A protein surface that mixes exposed hydrocarbon with charged groups poses a chemical problem: a binder must cover the first without stranding the second away from water. The site studied here was such a surface, formed by strands, a helix and nearby loops of a peptidase A2 domain-containing protein from the Patescibacteria group.

The target sequence, possibly a single domain of that protein, was: MKFRYKKYSPQVLRPVIPIEVIYESKAVPYEVLVDSGADSNIFDAQIAQILGLDLLLGKHAEVSGITGVEESMYIHNLDILVGGHLFKNVEVGFLKHMGRLGYGVVGQKGFFDLFVVKFDLKKEEIELKPR

The starting binder, a nanobody of 121 residues, was: EVQLVESGGGLVQPGGSLRLSCAASGSISSIYMTAWYRQAPGKGRELVAGIGSGRSIIYADSVKGRFTISRDNAKNTLYLQMNSLRPEDTAVYYCAFWIIDSVTDLVNEYWGQGTLVTVSS

Residues were numbered sequentially along each chain, not by an antibody scheme. All structures and outcomes came from computational predictions assessed at the interface, and none was measured. Each candidate carried a mutation in the binder and was compared with the working design, the best one up to that point.

After S56R, the binder was predicted to bind more loosely than the starting design, which was kept. In CDR2, the binder's Ser56 had rested against the target's Glu31 and hydrogen-bonded to it. Arginine could in principle pair with glutamate, but this candidate could not be placed reliably. Its long, positive side chain may have been hard to accommodate near the target's Lys6.

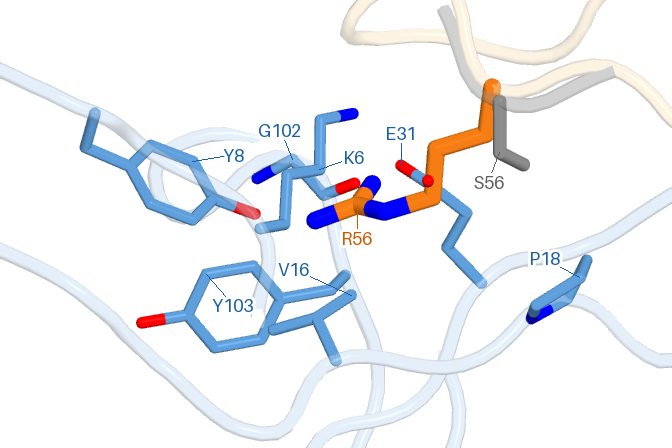
S56R overlaid on the earlier pose near Lys6 and Glu31, with the old side chain gray, the new one orange and target residues blue. Dashes in these pictures mark polar contacts in a single prediction; some don't hold up in repeat predictions, and the text doesn't count them.

In the I58V variant, the predicted bond with the target was far stronger, and this candidate became the working design. Ile58, in CDR2, had lain against the target's Pro18, Ile19, Glu20 and Pro29. Valine, one carbon smaller, gave up Ile19 and kept the rest. A lost contact hardly explained the gain, though the smaller branched side chain may have sat more comfortably.

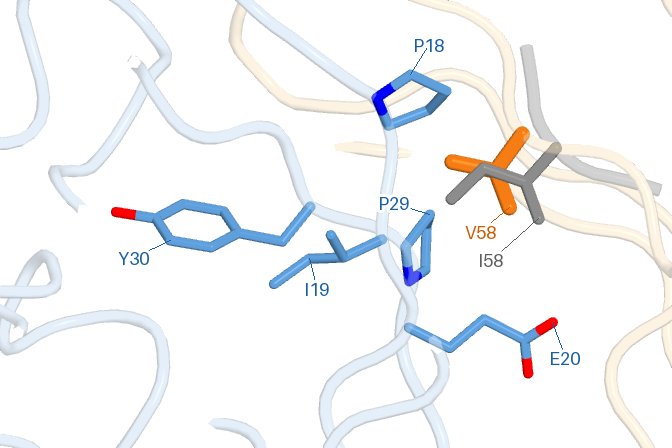
I58V beside the target's Pro18, Ile19, Glu20 and Pro29.

By the model's reckoning, the G50D variant was a much weaker binder than the working design. Gly50, in CDR2, had only grazed the target's Pro29, and with aspartate no dependable binding position emerged. The mutation probably forced a carboxylate into a narrow space beside a ring unable to offer it a hydrogen bond.

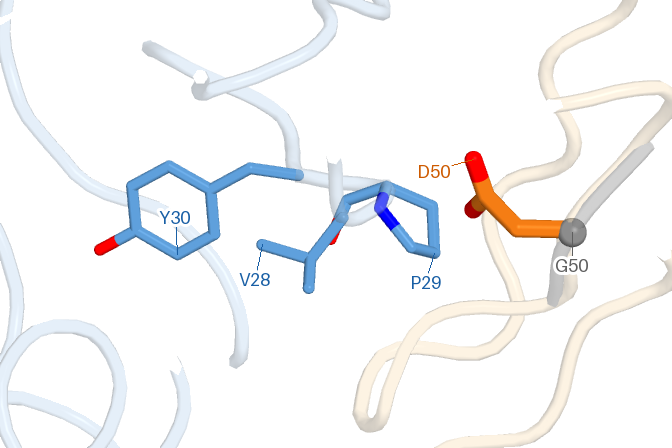
G50D overlaid on the earlier pose near the target's Val28, Pro29 and Tyr30.

Given E109D, the variant was expected to roughly equal the working design in binding, and it was not adopted. Glu109, in CDR3, had formed a salt bridge with the target's Lys26. The shorter aspartate appeared in a different pose, paired with the target's Lys6 and close to the like charge of Glu31. A similar outcome therefore did not mean a similar interface.

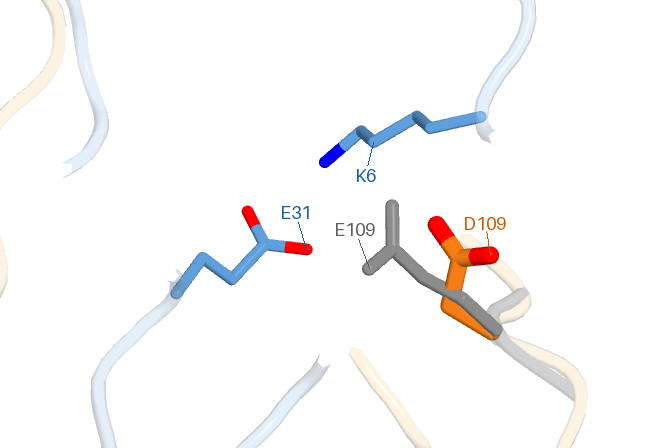
E109D near the target's Lys6 and Glu31, with the old binder overlaid on the new pose.

The S56V variant, built from the working design, was predicted to be much the weaker binder. By then Ser56 was hydrogen-bonding to the target's Lys6 as well as Glu31. Valine had no hydroxyl to serve either, and in a shifted pose it lay against the target's Lys26 and Ala27 instead.

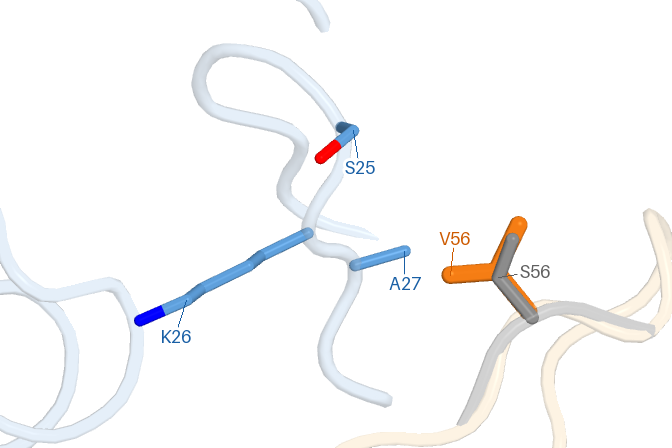
S56V near the target's Ser25, Lys26 and Ala27, with the old binder overlaid on the new pose.

S56L was expected to weaken the complex greatly. Leucine stayed at the serine's site, touching the target's Lys6, Val16, Ile17, Pro18 and Glu31, and its backbone hydrogen-bonded to Glu31. The serine's side-chain hydrogen bonds were gone, however, and broader contact apparently could not pay for covering charged groups with hydrocarbon.

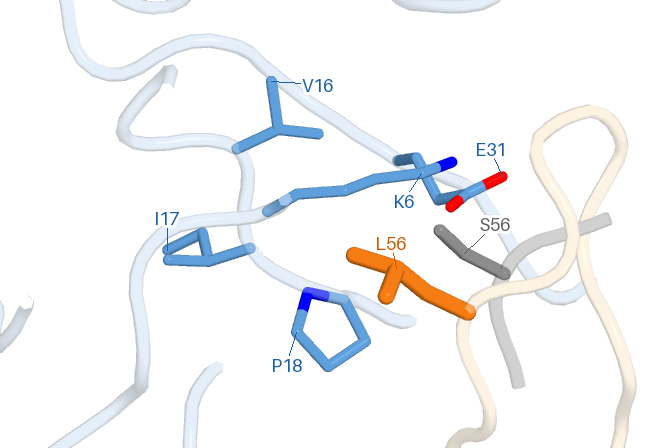
S56L among the target's Lys6, Val16, Ile17, Pro18 and Glu31.

After D105N, the binder was predicted to bind more tightly, and the mutation joined I58V in the working design. Aspartate and asparagine at this CDR3 position made the same backbone hydrogen bond to the target's Gln46, so the contacts did not explain the gain. Removing a negative charge may have helped while leaving the shape nearly unchanged.

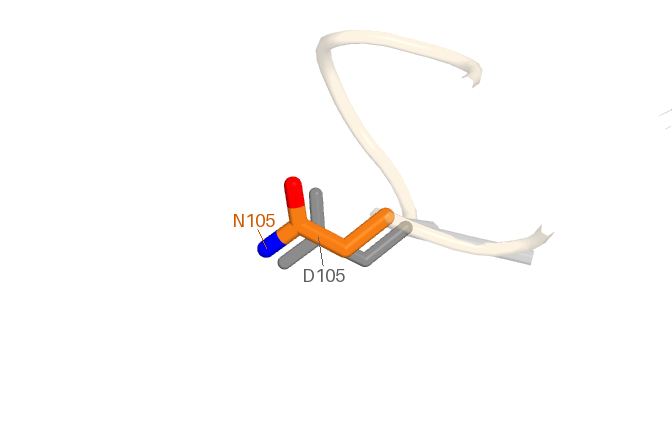
D105N, with no target residue close enough to be drawn.

In the V107S variant, the modelled bond with the target was far weaker. Val107, in CDR3, had nestled against Gln46 and Ile50 of the target's helix, with a backbone hydrogen bond to Gln49. The serine candidate had no reliable placement. Serine retained the same backbone groups, so the loss of nonpolar cover for the helix was a plausible cause.

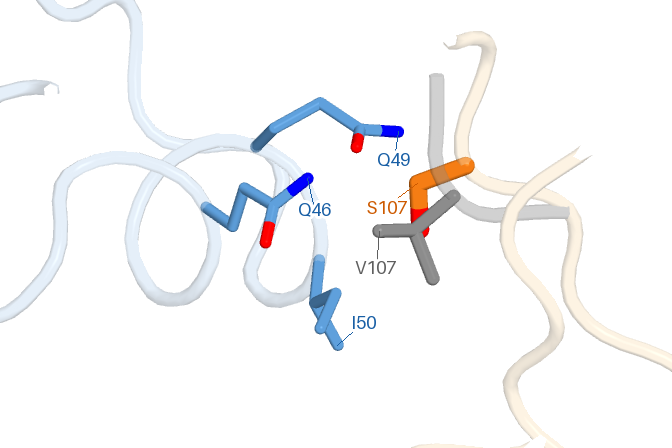
V107S overlaid on the earlier pose beside the target's Gln46, Gln49 and Ile50.

By the model's reckoning, M33Q gave a much poorer binder than the working design. Met33, in CDR1, had reached the target's Val28, Pro29 and Ile50, and with glutamine the binding position became uncertain. Although similar in length, glutamine ended in an amide, which those nonpolar side chains probably could not compensate for losing its water.

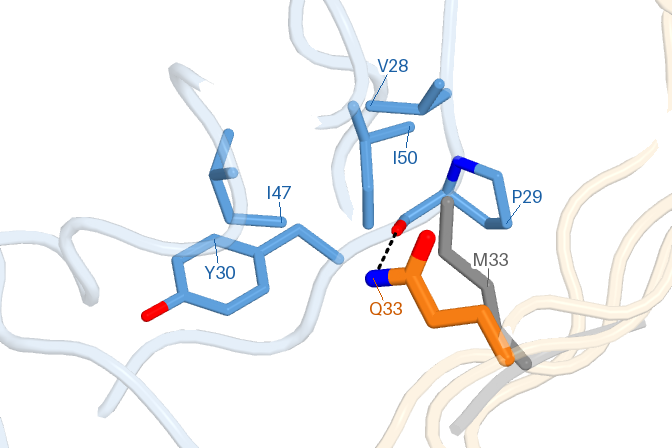
M33Q near the target's Val28, Pro29, Ile47 and Ile50.

Given G54N, the variant was expected to fall far short of the working design in binding. The backbone of Gly54, in CDR2, had hydrogen-bonded to the target's Lys6 and Glu31 and to the backbone of Gly102. Asparagine yielded no trustworthy pose, suggesting that this close approach left little room for a side chain.

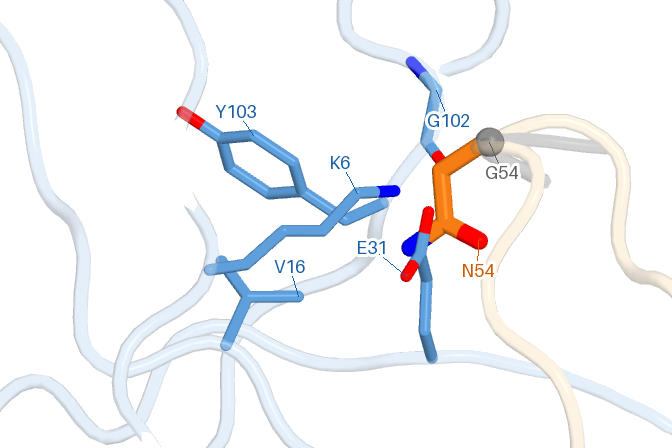
G54N overlaid on the earlier pose near the target's Lys6, Glu31 and Gly102.

Built from the same working design, the G54R variant was predicted to bind far more weakly. The pose shifted, the glycine's hydrogen bonds were lost, and arginine merely brushed the target's Glu20 and Leu81. Since neutral and charged replacements had both fared badly, glycine's small size or backbone flexibility seemed to be what mattered.

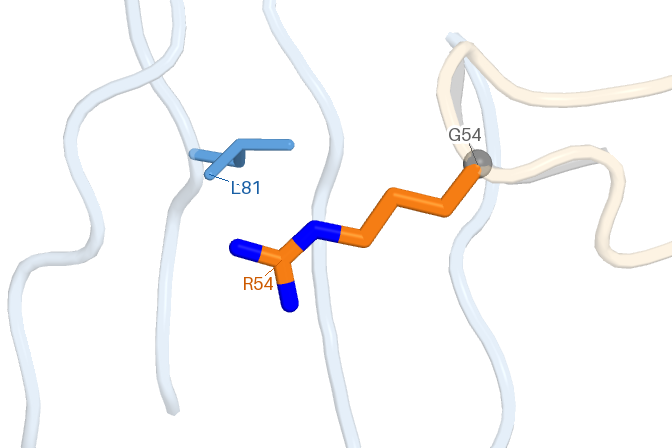
G54R near the target's Leu81, with the old binder overlaid on the new pose.

M33L was expected to strengthen the complex, and it was carried forward with I58V/D105N. Leucine kept methionine's contacts with the target's Val28 and Pro29 but no longer reached Ile50. Elsewhere, the binder's Ala35 met Pro29, its Trp98 met Val28, and the backbone of its Arg55 hydrogen-bonded to Glu31. Unlike glutamine, leucine kept the position nonpolar, and its shorter reach may have let its neighbours settle closer.

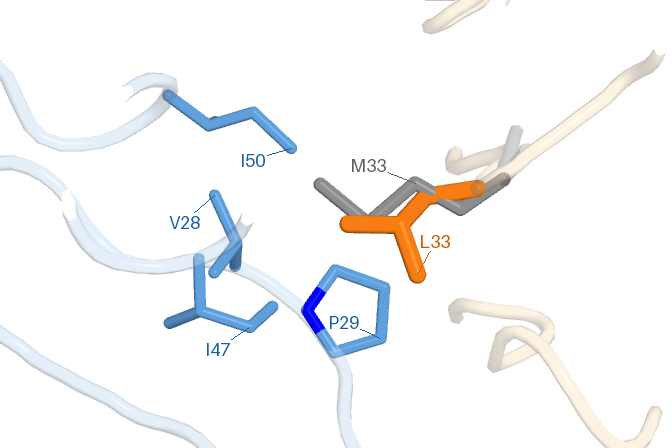
M33L near the target's Val28, Pro29, Ile47 and Ile50.

After L106A, the binder was predicted to bind about as before, and the working design retained leucine. Leu106, in CDR3, had only skimmed the target's Gln49, and alanine made no consistent contact. In contrast to the adjacent Val107, this side chain appeared to contribute little.

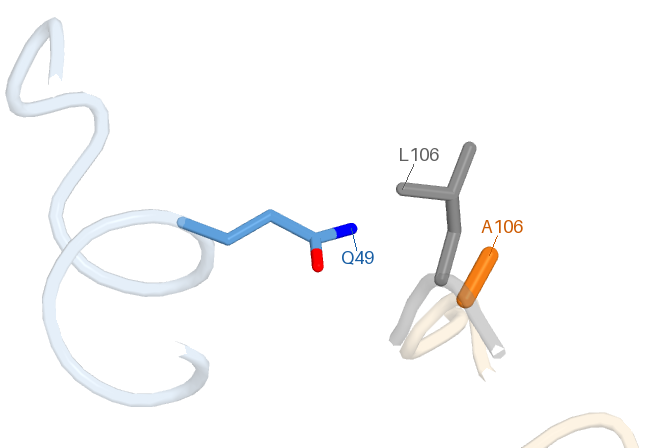
L106A beside the target's Gln49.

In the A35P variant, the computed bond with the target was far weaker. Ala35, at the end of CDR1, had set its methyl group against the target's Pro29, whereas the proline candidate could not be positioned with any certainty. Proline lacks a backbone NH and restricts the chain, so it may have distorted the binder's strand.

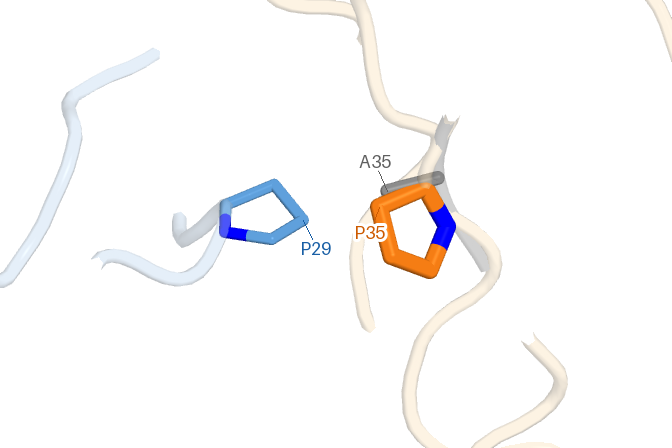
A35P overlaid on the earlier pose beside the target's Pro29.

By the model's reckoning, the G52T variant was a stronger binder, and it became the working design. Gly52, in CDR2, had scarcely reached the target's Pro29 and Glu31. Threonine fitted against Pro29, Tyr30 and Glu31 and hydrogen-bonded to Glu31, its methyl and hydroxyl suiting this mixed patch. These gains apparently outweighed the loss of the binder's Ala35 contact with Pro29 and of the hydrogen bonds from its Ser53 and Gly54 to the target's Gly102 backbone.

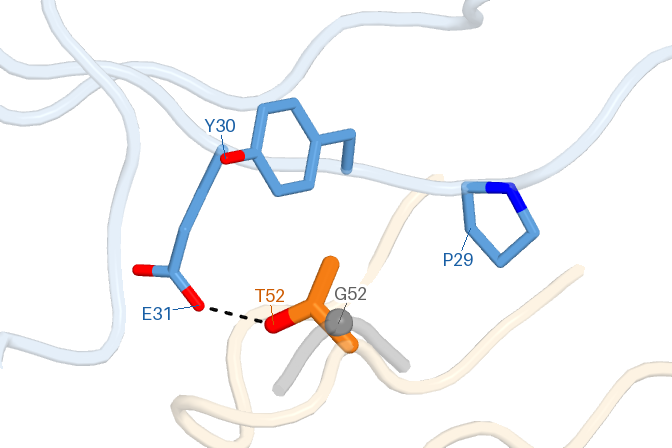
G52T beside the target's Pro29, Tyr30 and Glu31.

Given S56I, the variant was expected to fall far below the working design in binding, and it was set aside. Ser56 had been hydrogen-bonding to the target's Lys6 and Glu31, with a backbone bond to Glu31 as well. Isoleucine left the pose unresolved. Like arginine, valine and leucine, it added bulk and removed the hydroxyl, either of which could have accounted for the decline.

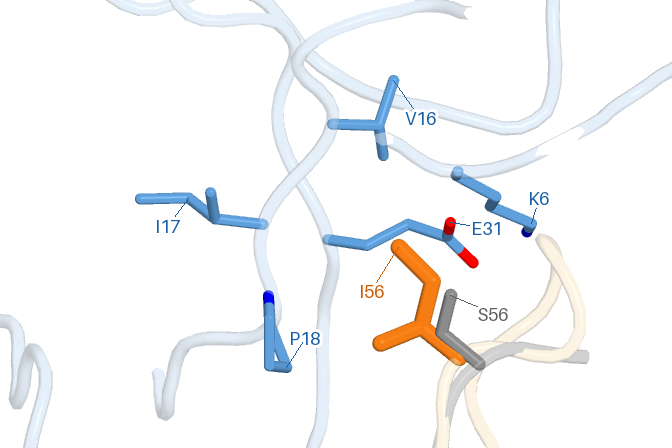
S56I overlaid on the earlier pose near the target's Lys6, Val16, Pro18 and Glu31.

The best design overall carried M33L/G52T/I58V/D105N. It was predicted to bind far better than the starting nanobody, through a confidently modelled interface.

Its sequence was: EVQLVESGGGLVQPGGSLRLSCAASGSISSIYLTAWYRQAPGKGRELVAGITSGRSIVYADSVKGRFTISRDNAKNTLYLQMNSLRPEDTAVYYCAFWIIDSVTNLVNEYWGQGTLVTVSS

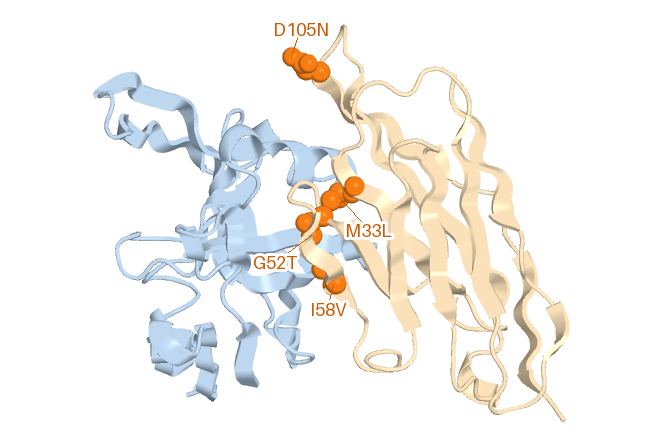
The whole final complex, with the target pale blue, the binder pale orange and the side chains that differ from the start as orange spheres.

Taken together, the predictions favored compact nonpolar side chains around the target's Pro29, namely the binder's Leu33 and Val58, with framework Leu47 alongside. At the target's Lys6 and Glu31 they favored small residues able to hydrogen-bond: Thr52 toward Glu31, and Ser56 and the Gly54 backbone toward both. Along the target's helix they favored nonpolar cover from Val107 and neutral asparagine at binder position 105, while Leu106 seemed dispensable.

The binder's Glu109 paired with the target's Lys26, though aspartate fared similarly in another pose. The binder's Tyr32 and Trp98 covered the target's Ile50, Tyr32 also hydrogen-bonded to Asp44, and Tyr37 bonded to the Ala27 backbone, but none of these aromatic residues was varied.

The predictions argued against polar replacements at binder positions 33 and 107, aspartate at 50, proline at 35, and larger side chains at 54 and 56. What they favored was a close fit, with hydrocarbon meeting hydrocarbon and small polar groups meeting the target's charges.